# Mutations in a minibinder against a Peptidase A2 domain-containing protein

The target was a Peptidase A2 domain-containing protein from Planctomycetota.

Target sequence: MEGLLDTGSDDTVFPERVAARIGVDLTHAPTGGASGVGGGTALLRYAEVVLRLSDGREHRQWTARVGFTSAPLKRPLFGFAGFLQYFTASFHGDREEVELTINRLYQGT

Starting binder sequence: SRPIRIPLPDAASLADAAAALQAALQGGADRYEIRDEEENGRPVVVLTYVFLRRNEDGELEPWARITIVIEAK

Folding the sequences together gives this model.
């Protein structure tokens, strides 16, 4: 059974093929674990990458330490670590959207 | 600075911001695409999340697009 990883560790996680594609060497990367659905643990290898987020009008780019996994992962997980920690989120239920504004931890462009 | 705006179609998830944002990107977008691309001679991976809505003619049209680009440091 392929399950959604439990992001209780708050990591931002990509498939390992992303690291290979962008040329990130994980051979000596620090490791950690992430809990999967059903109690399993997936191995994460951590590396720093550059992320750029855009809504077509604005973009933000920053360096983040993210996890990479060989476990089945259909879509990346965007957790607190490496992603949300750099933003203040404002929720607008009347417009069905969230606005992400950089906060003081953000060190990107 | 100006904010990045991400659609949150599922109002039931507003009580947990991290879960709500993850749900929007994980399953709330109508279309998801991962592509290997190149920018300025460097390999990148581009994630694209497309949100659709019906127009006045009842046809689906894109109304929001979120992209995330991943590049080696």
């Amino acid at each position: 059974m392929e399950g959604l990883l439990d992001t209780g560790s708050d990591d931002t996680v990509f498939p390992e093929r992303v690291a290979a594609r962008i040329g990130v060497d994980l051979t000596h990367a620090p490791t950690g674990g992430a809990s999967g659905v059903g109690g399993g643990t997936a191995l994460l290898r951590y590396a720093e990458v550059v992320l750029r987020l855009s809504d077509g009008r604005e973009h933000r780019q920053w360096t983040a330490r993210v996890g990479f996994t060989s476990a089945p992962l259909k879509r990346p997980l965007f957790g607190f670590a490496g992603f949300l920690q750099y933003f203040t989120a404002s929720f607008h239920g009347d417009r069905e959207e969230v606005e992400l504004t950089i906060n003081r931890l953000y060190q990107g462009t | 600075s100006r904010p990045i705006r991400i659609p949150l179609p599922d109002a039931a998830s507003l009580a947990d911001a991290a879960a709500a944002l993850q749900a929007a990107l994980q399953g709330g977008a109508d279309r998801y695409e991962i592509r290997d691309e190149e920018e300025n001679g460097r390999p990148v991976v581009v994630l694209t999340y497309v949100f659709l809505r019906r127009n006045e003619d009842g046809e689906l049209e894109p109304w929001a697009r979120i992209t995330i680009v991943i590049e080696a440091k």

All structures and effects on binding described here were computed, not measured.

## Helix 1 and the outer strands

In step 1, the binder mutations Gln22Ala and Asp36Glu made no difference to predicted binding. Alanine gave up the glutamine's contact with target Leu77 and its hydrogen bond to the backbone of target Phe78, while Glu36 preserved the salt bridge to target Arg21. The starting design remained the parent sequence, meaning the best design so far and the basis of the next step.

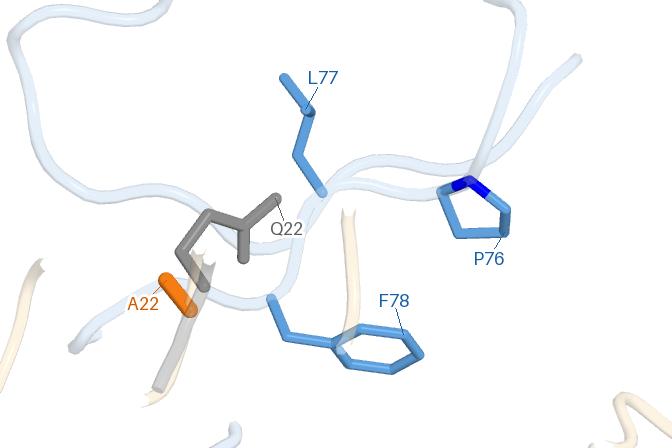
Gln22Ala beside target Leu77 and Phe78, with the old side chain gray, the new one orange and target residues blue. Each close-up shows one of several predicted models, with close polar atoms joined by dashes; a bond that most other predictions lack is treated as absent in the text.

In silico, Ile66Gln with Ala72Glu (step 2) lowered affinity. On strand 4, Gln66 traded contact with target Asp55 for a hydrogen bond to the backbone of target Ser54. Glu72 placed a charge against target Val24, possibly at a cost in desolvation. Neither was kept.

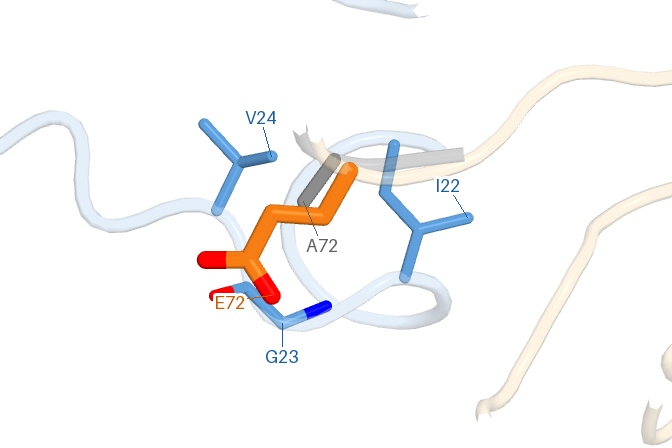
Ala72Glu with target Ile22, Gly23 and Val24.

For Leu8Glu with Leu14Arg (step 3), the prediction was essentially unaffected binding, and the parent sequence stood. Glu8 lost contact with target Phe91 and Glu97 but held its backbone hydrogen bond to target Glu96, an interaction that needs no particular side chain. Arg14 lay against target Phe91, as the leucine had.

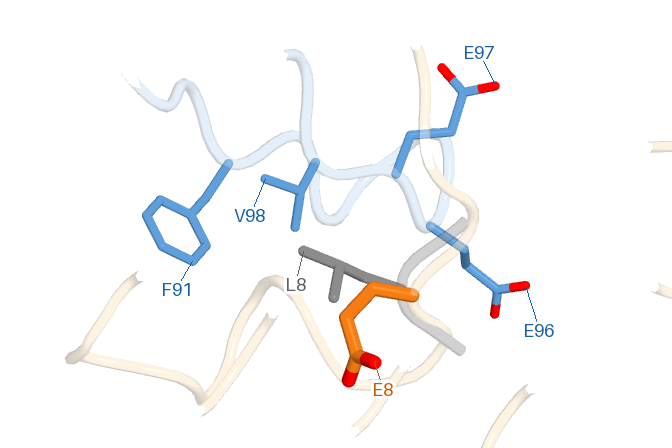
Leu8Glu with target Phe91, Glu96, Glu97 and Val98.

With Ile4Trp and Ala17Leu included (step 4), the binder was predicted to underperform the parent sequence, so both were dropped. On strand 1, Trp4 added contacts with target Ser54 and Leu100, while helix residue 17 still met target Phe91. However, binder Arg2 and Arg5 lost hydrogen bonds to target Arg60 and Asp55, suggesting that the extra bulk disturbed this segment.

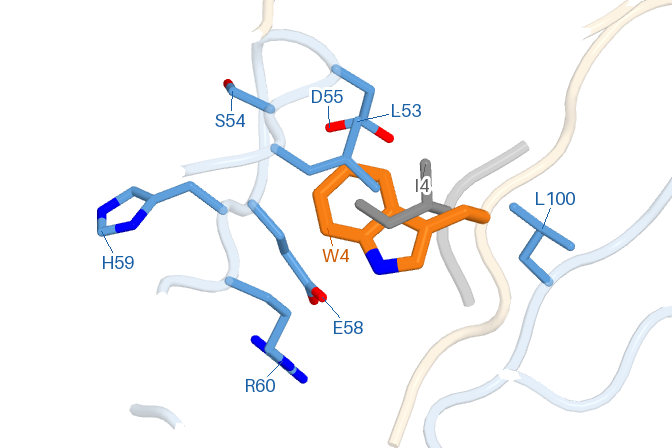
Ile4Trp with target Leu53, Asp55, Arg60 and Leu100.

## Positions across the binder's sheet

Tyr32Leu and Asp36Gln (step 5) left modelled binding about the same and were not retained. On strand 2, Leu32 still reached target Arg75 but no longer Pro76. Gln36 replaced the salt bridge to target Arg21 with a hydrogen bond to its backbone, so the negative charge seemed dispensable.

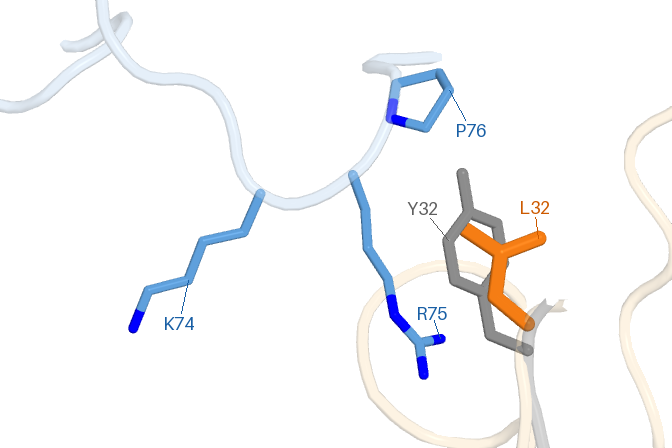
Tyr32Leu with target Lys74, Arg75 and Pro76.

In silico, Ile66Tyr with Glu71Lys (step 6) did not appreciably alter affinity, and the parent sequence was unchanged. Tyr66 contacted target Leu53 instead of Asp55. Lys71 kept the backbone pairing with target Val50 and leaned against that residue, perhaps offsetting the positive charge it brought near target Arg52.

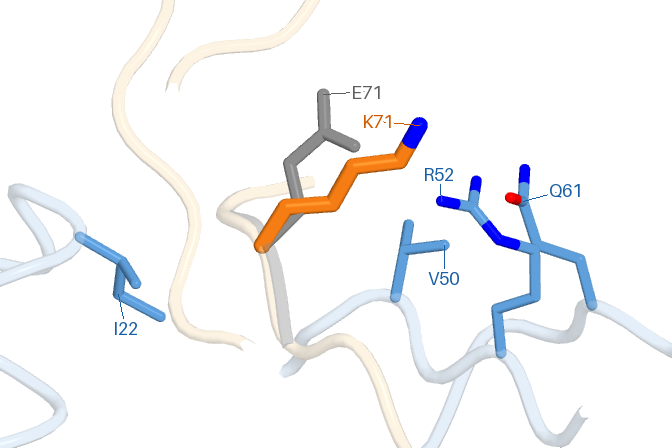
Glu71Lys with target Val50 and Arg52.

The predicted result of Ile4Leu with Ile66Arg (step 7) was poorer binding, and both were discarded. Leu4 retained the isoleucine's contacts and added target Ser54. Arg66 stayed against target Asp55 without forming a salt bridge. These contacts did not explain the decline, although losing a β-branched residue, well suited to strands, might have mattered at position 4.

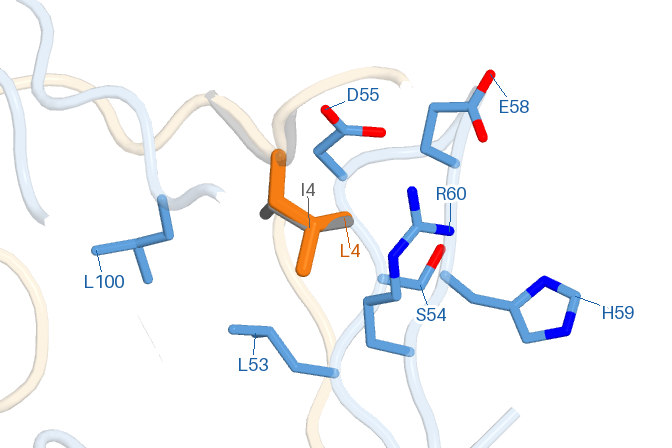
Ile4Leu with target Leu53, Ser54, Asp55 and Leu100.

Carrying Glu71Arg and Lys73Ala (step 8), the binder was expected to track the parent sequence closely, and did not replace it. Arg71 maintained the backbone pairing with target Val50. Near the binder's end, Ala73 gave up the salt bridge to target Glu48 and contact with Thr63, but touched target Val49. That ion pair appeared nonessential.

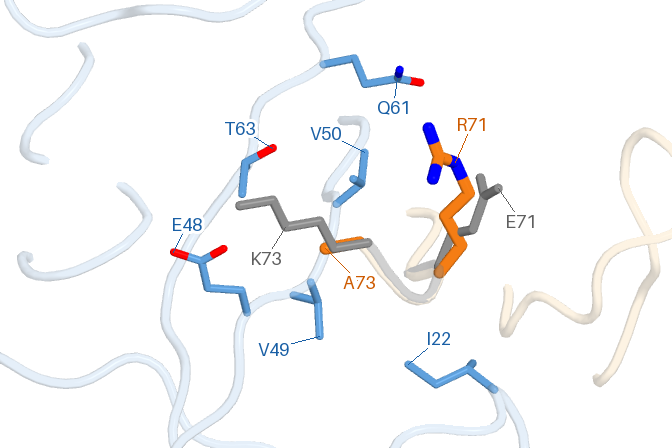
Lys73Ala and Glu71Arg with target Glu48, Val49, Val50 and Thr63.

## Around target Phe78, Phe91 and Arg52

Gln22Glu and Glu39Ala (step 9) made predicted binding no different and were set aside. Glu22 still touched target Leu77 but lost its interactions with Phe78; a carboxylate cannot donate a hydrogen bond as an amide can. Ala39 abandoned the salt bridge to target Arg52, another ion pair of little apparent value.

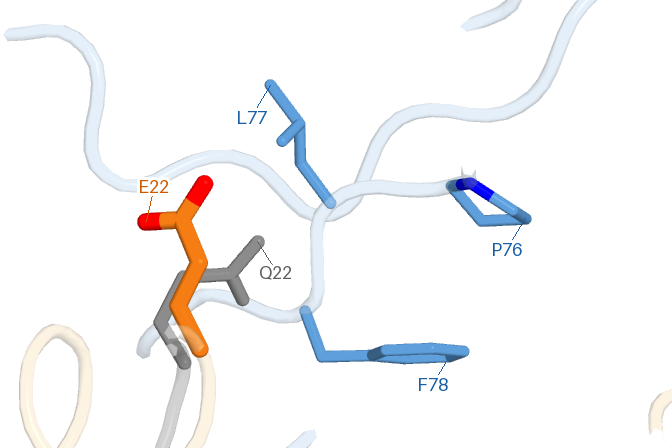
Gln22Glu with target Pro76, Leu77 and Phe78.

In silico, Tyr32Gln with Ile68Met (step 10) left affinity much as it was, so neither was adopted. Gln32 only grazed target Arg75. On strand 4, the longer, flexible Met68 reached beyond target Leu53 and Phe78 to Leu51, Trp62 and Phe83. This hydrophobic patch accommodated methionine, but the pair brought no net gain.

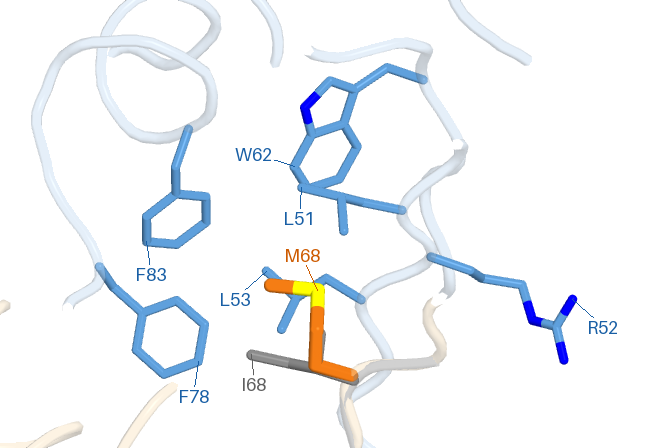
Ile68Met with target Leu51, Leu53, Trp62, Phe78 and Phe83.

For Gln22Asn with Ile68Val (step 11), the computed outcome was poorer binding, and the parent sequence was kept. Asn22 preserved the hydrogen bond to target Phe78 but lost Leu77, while Val68 no longer reached target Leu53. Valine may have underfilled the patch that isoleucine and methionine occupied, although asparagine could also have been responsible.

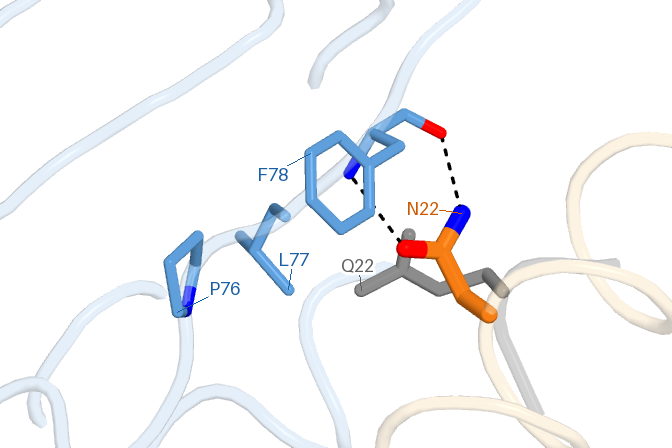
Gln22Asn with target Pro76, Leu77 and Phe78.

With Leu8Ile and Ala17Pro (step 12), the binder was predicted to outbind the parent sequence, and this variant became the new parent. Ile8 kept the leucine's contacts with target Phe91, Glu97 and Val98 and fitted more closely against Glu96. Pro17 remained against target Phe91, and binder Ile70 gained target Ile22 and Phe68. More rigid residues may have seated the binder better, but neither mutation was tested alone.

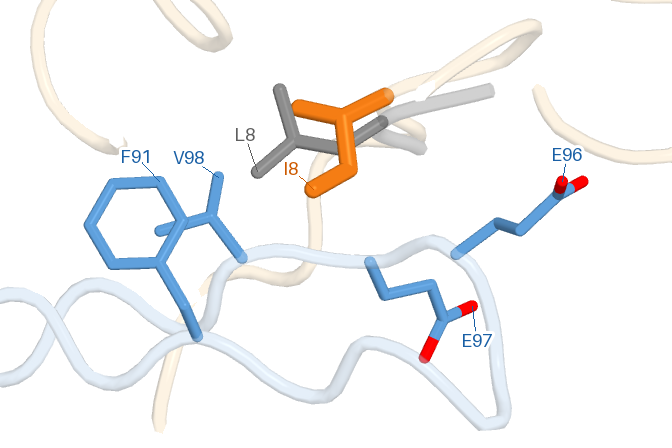
Leu8Ile with target Phe91, Glu96, Glu97 and Val98.

Ala18Val and Val69Ile (step 13) made predicted binding stronger, and both were carried forward into the parent sequence. Ala18 had only brushed target Phe91, whereas Val18 extended from the helix to target Leu84. Ile69 kept the valine's backbone pairing and contact with target Arg52. The added hydrophobic contact was a plausible cause, though the two effects were not separated.

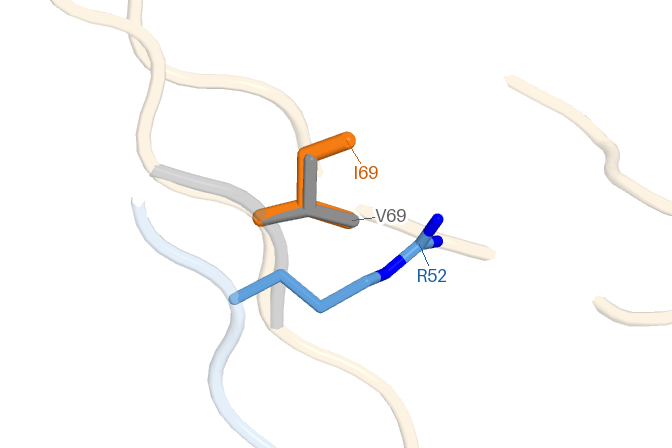
Val69Ile with target Arg52.

## Helix 1, strand 3 and the chain's first residues

In silico, Gln22Asn with Leu47Phe (step 14) lowered affinity, and the pair was rejected. Asn22 exchanged contact with target Ser9 for Phe78 and retained its hydrogen bond. On strand 3, Phe47 shifted from target Phe78 to Phe14 while still touching Pro76. The ring may have fitted poorly, but asparagine, present in both this decline and step 11, was also suspect.

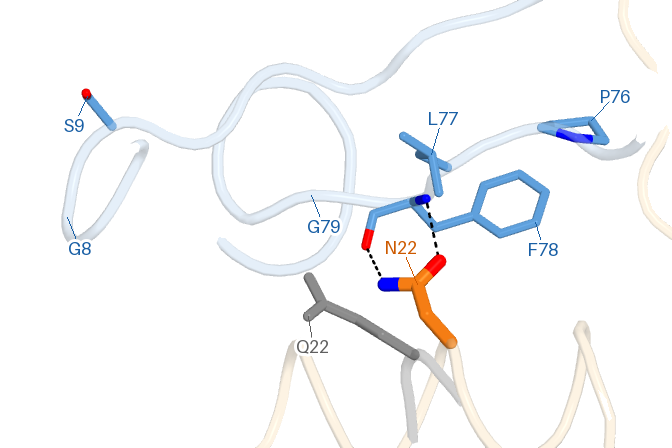
Gln22Asn with target Ser9, Leu77, Phe78 and Gly79.

The prediction for Arg2Gln with Ile69Leu (step 15) was virtually unaffected binding, leaving the parent sequence in place. Gln2 lost the salt bridge to target Glu58 but also removed a like charge near target Arg57, changes that may have cancelled. Leu69 reproduced the isoleucine's interactions with target Arg52.

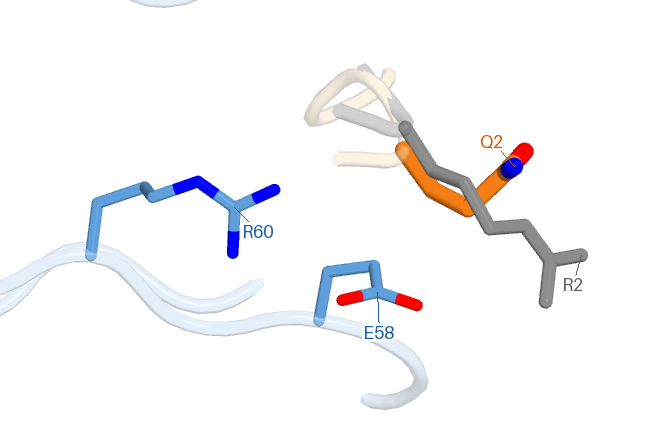
Arg2Gln with target Glu58 and Arg60.

With Val45Tyr and Leu47Lys on strand 3 (step 16), the binder was predicted to fall far below the parent sequence, and both were dropped. Tyr45 kept target Val18 but lost Arg21 and Ile22. Lys47 lost target Phe78 and scarcely reached Pro76. Bulk and charge probably suited this largely nonpolar surface badly.

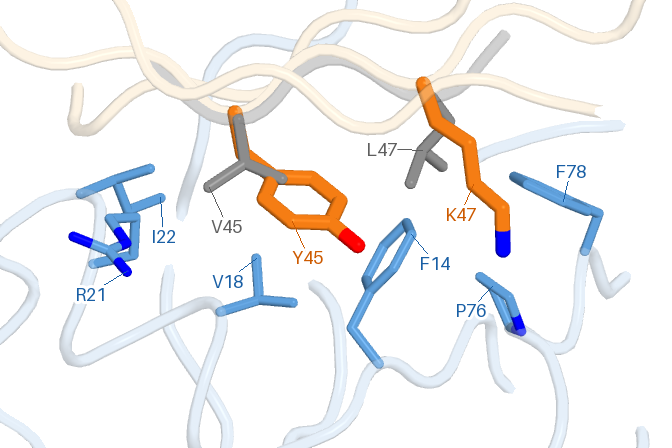
Val45Tyr and Leu47Lys with target Val18, Arg21, Ile22, Pro76 and Phe78.

Ile8Val and Tyr32Ala (step 17) made no appreciable difference to predicted binding and were not kept. Val8 retained all the isoleucine's contacts, including target Phe91 and Val98. Ala32 largely withdrew from target Arg75, again suggesting that the tyrosine contributed little.

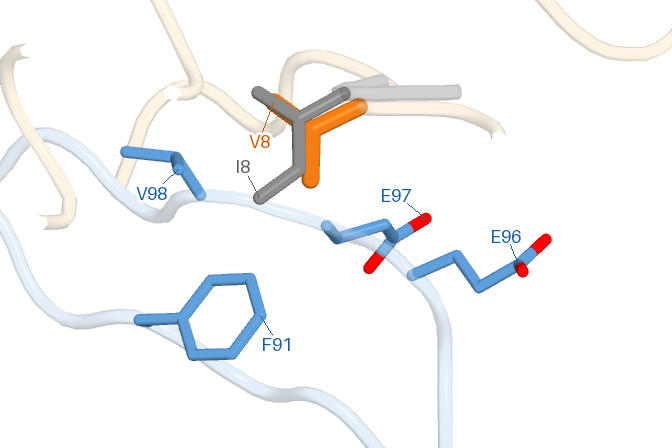
Ile8Val with target Phe91, Glu96, Glu97 and Val98.

## The interface as a whole

The best design came from step 13 and carried Leu8Ile, Ala17Pro, Ala18Val and Val69Ile. It was predicted to bind better than the starting design, with a confidently modelled interface.

Final binder sequence: SRPIRIPIPDAASLADPVAALQAALQGGADRYEIRDEEENGRPVVVLTYVFLRRNEDGELEPWARITIIIEAK

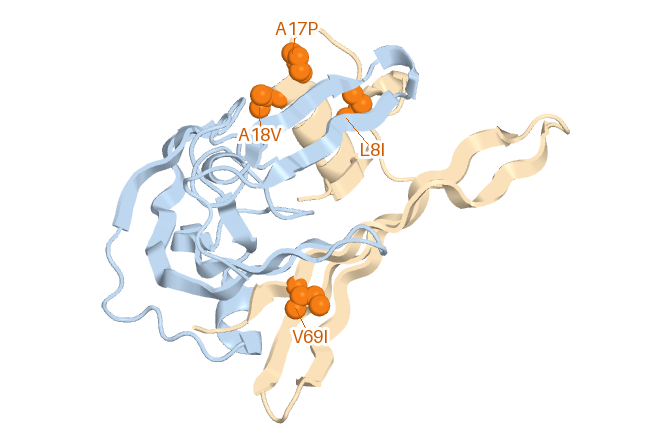
The final complex, with the target pale blue, the binder pale orange and side chains that differ from the start as orange spheres.

The predictions favored a binder that paired its backbone with the target along both strand 1 (target Glu96, Val98 and Leu100) and strand 4 (target Val50, Arg52 and Ser54), with hydrophobic side chains between them. Because mutations came in pairs, preferences at single positions remained inferences.

On the binder, the favored residues were Val45 and Leu47 against target Val18, Ile22 and Phe78; isoleucine or methionine at 68 against target Leu53; and isoleucine at 4. Isoleucine or valine at 8 and Pro17 suited target Phe91, Val18 suited target Leu84, and isoleucine or leucine served at 69. Ile70, never varied, also lay in the hydrophobic core of the interface. Position 32 and the charged residues at 2, 36, 39, 71 and 73 tolerated change.

The predictions argued most strongly against combining bulk at 45 with charge at 47. More tentatively, they disfavored tryptophan or leucine at 4, leucine at 17, asparagine at 22, phenylalanine at 47, glutamine or arginine at 66, valine at 68 and glutamate at 72.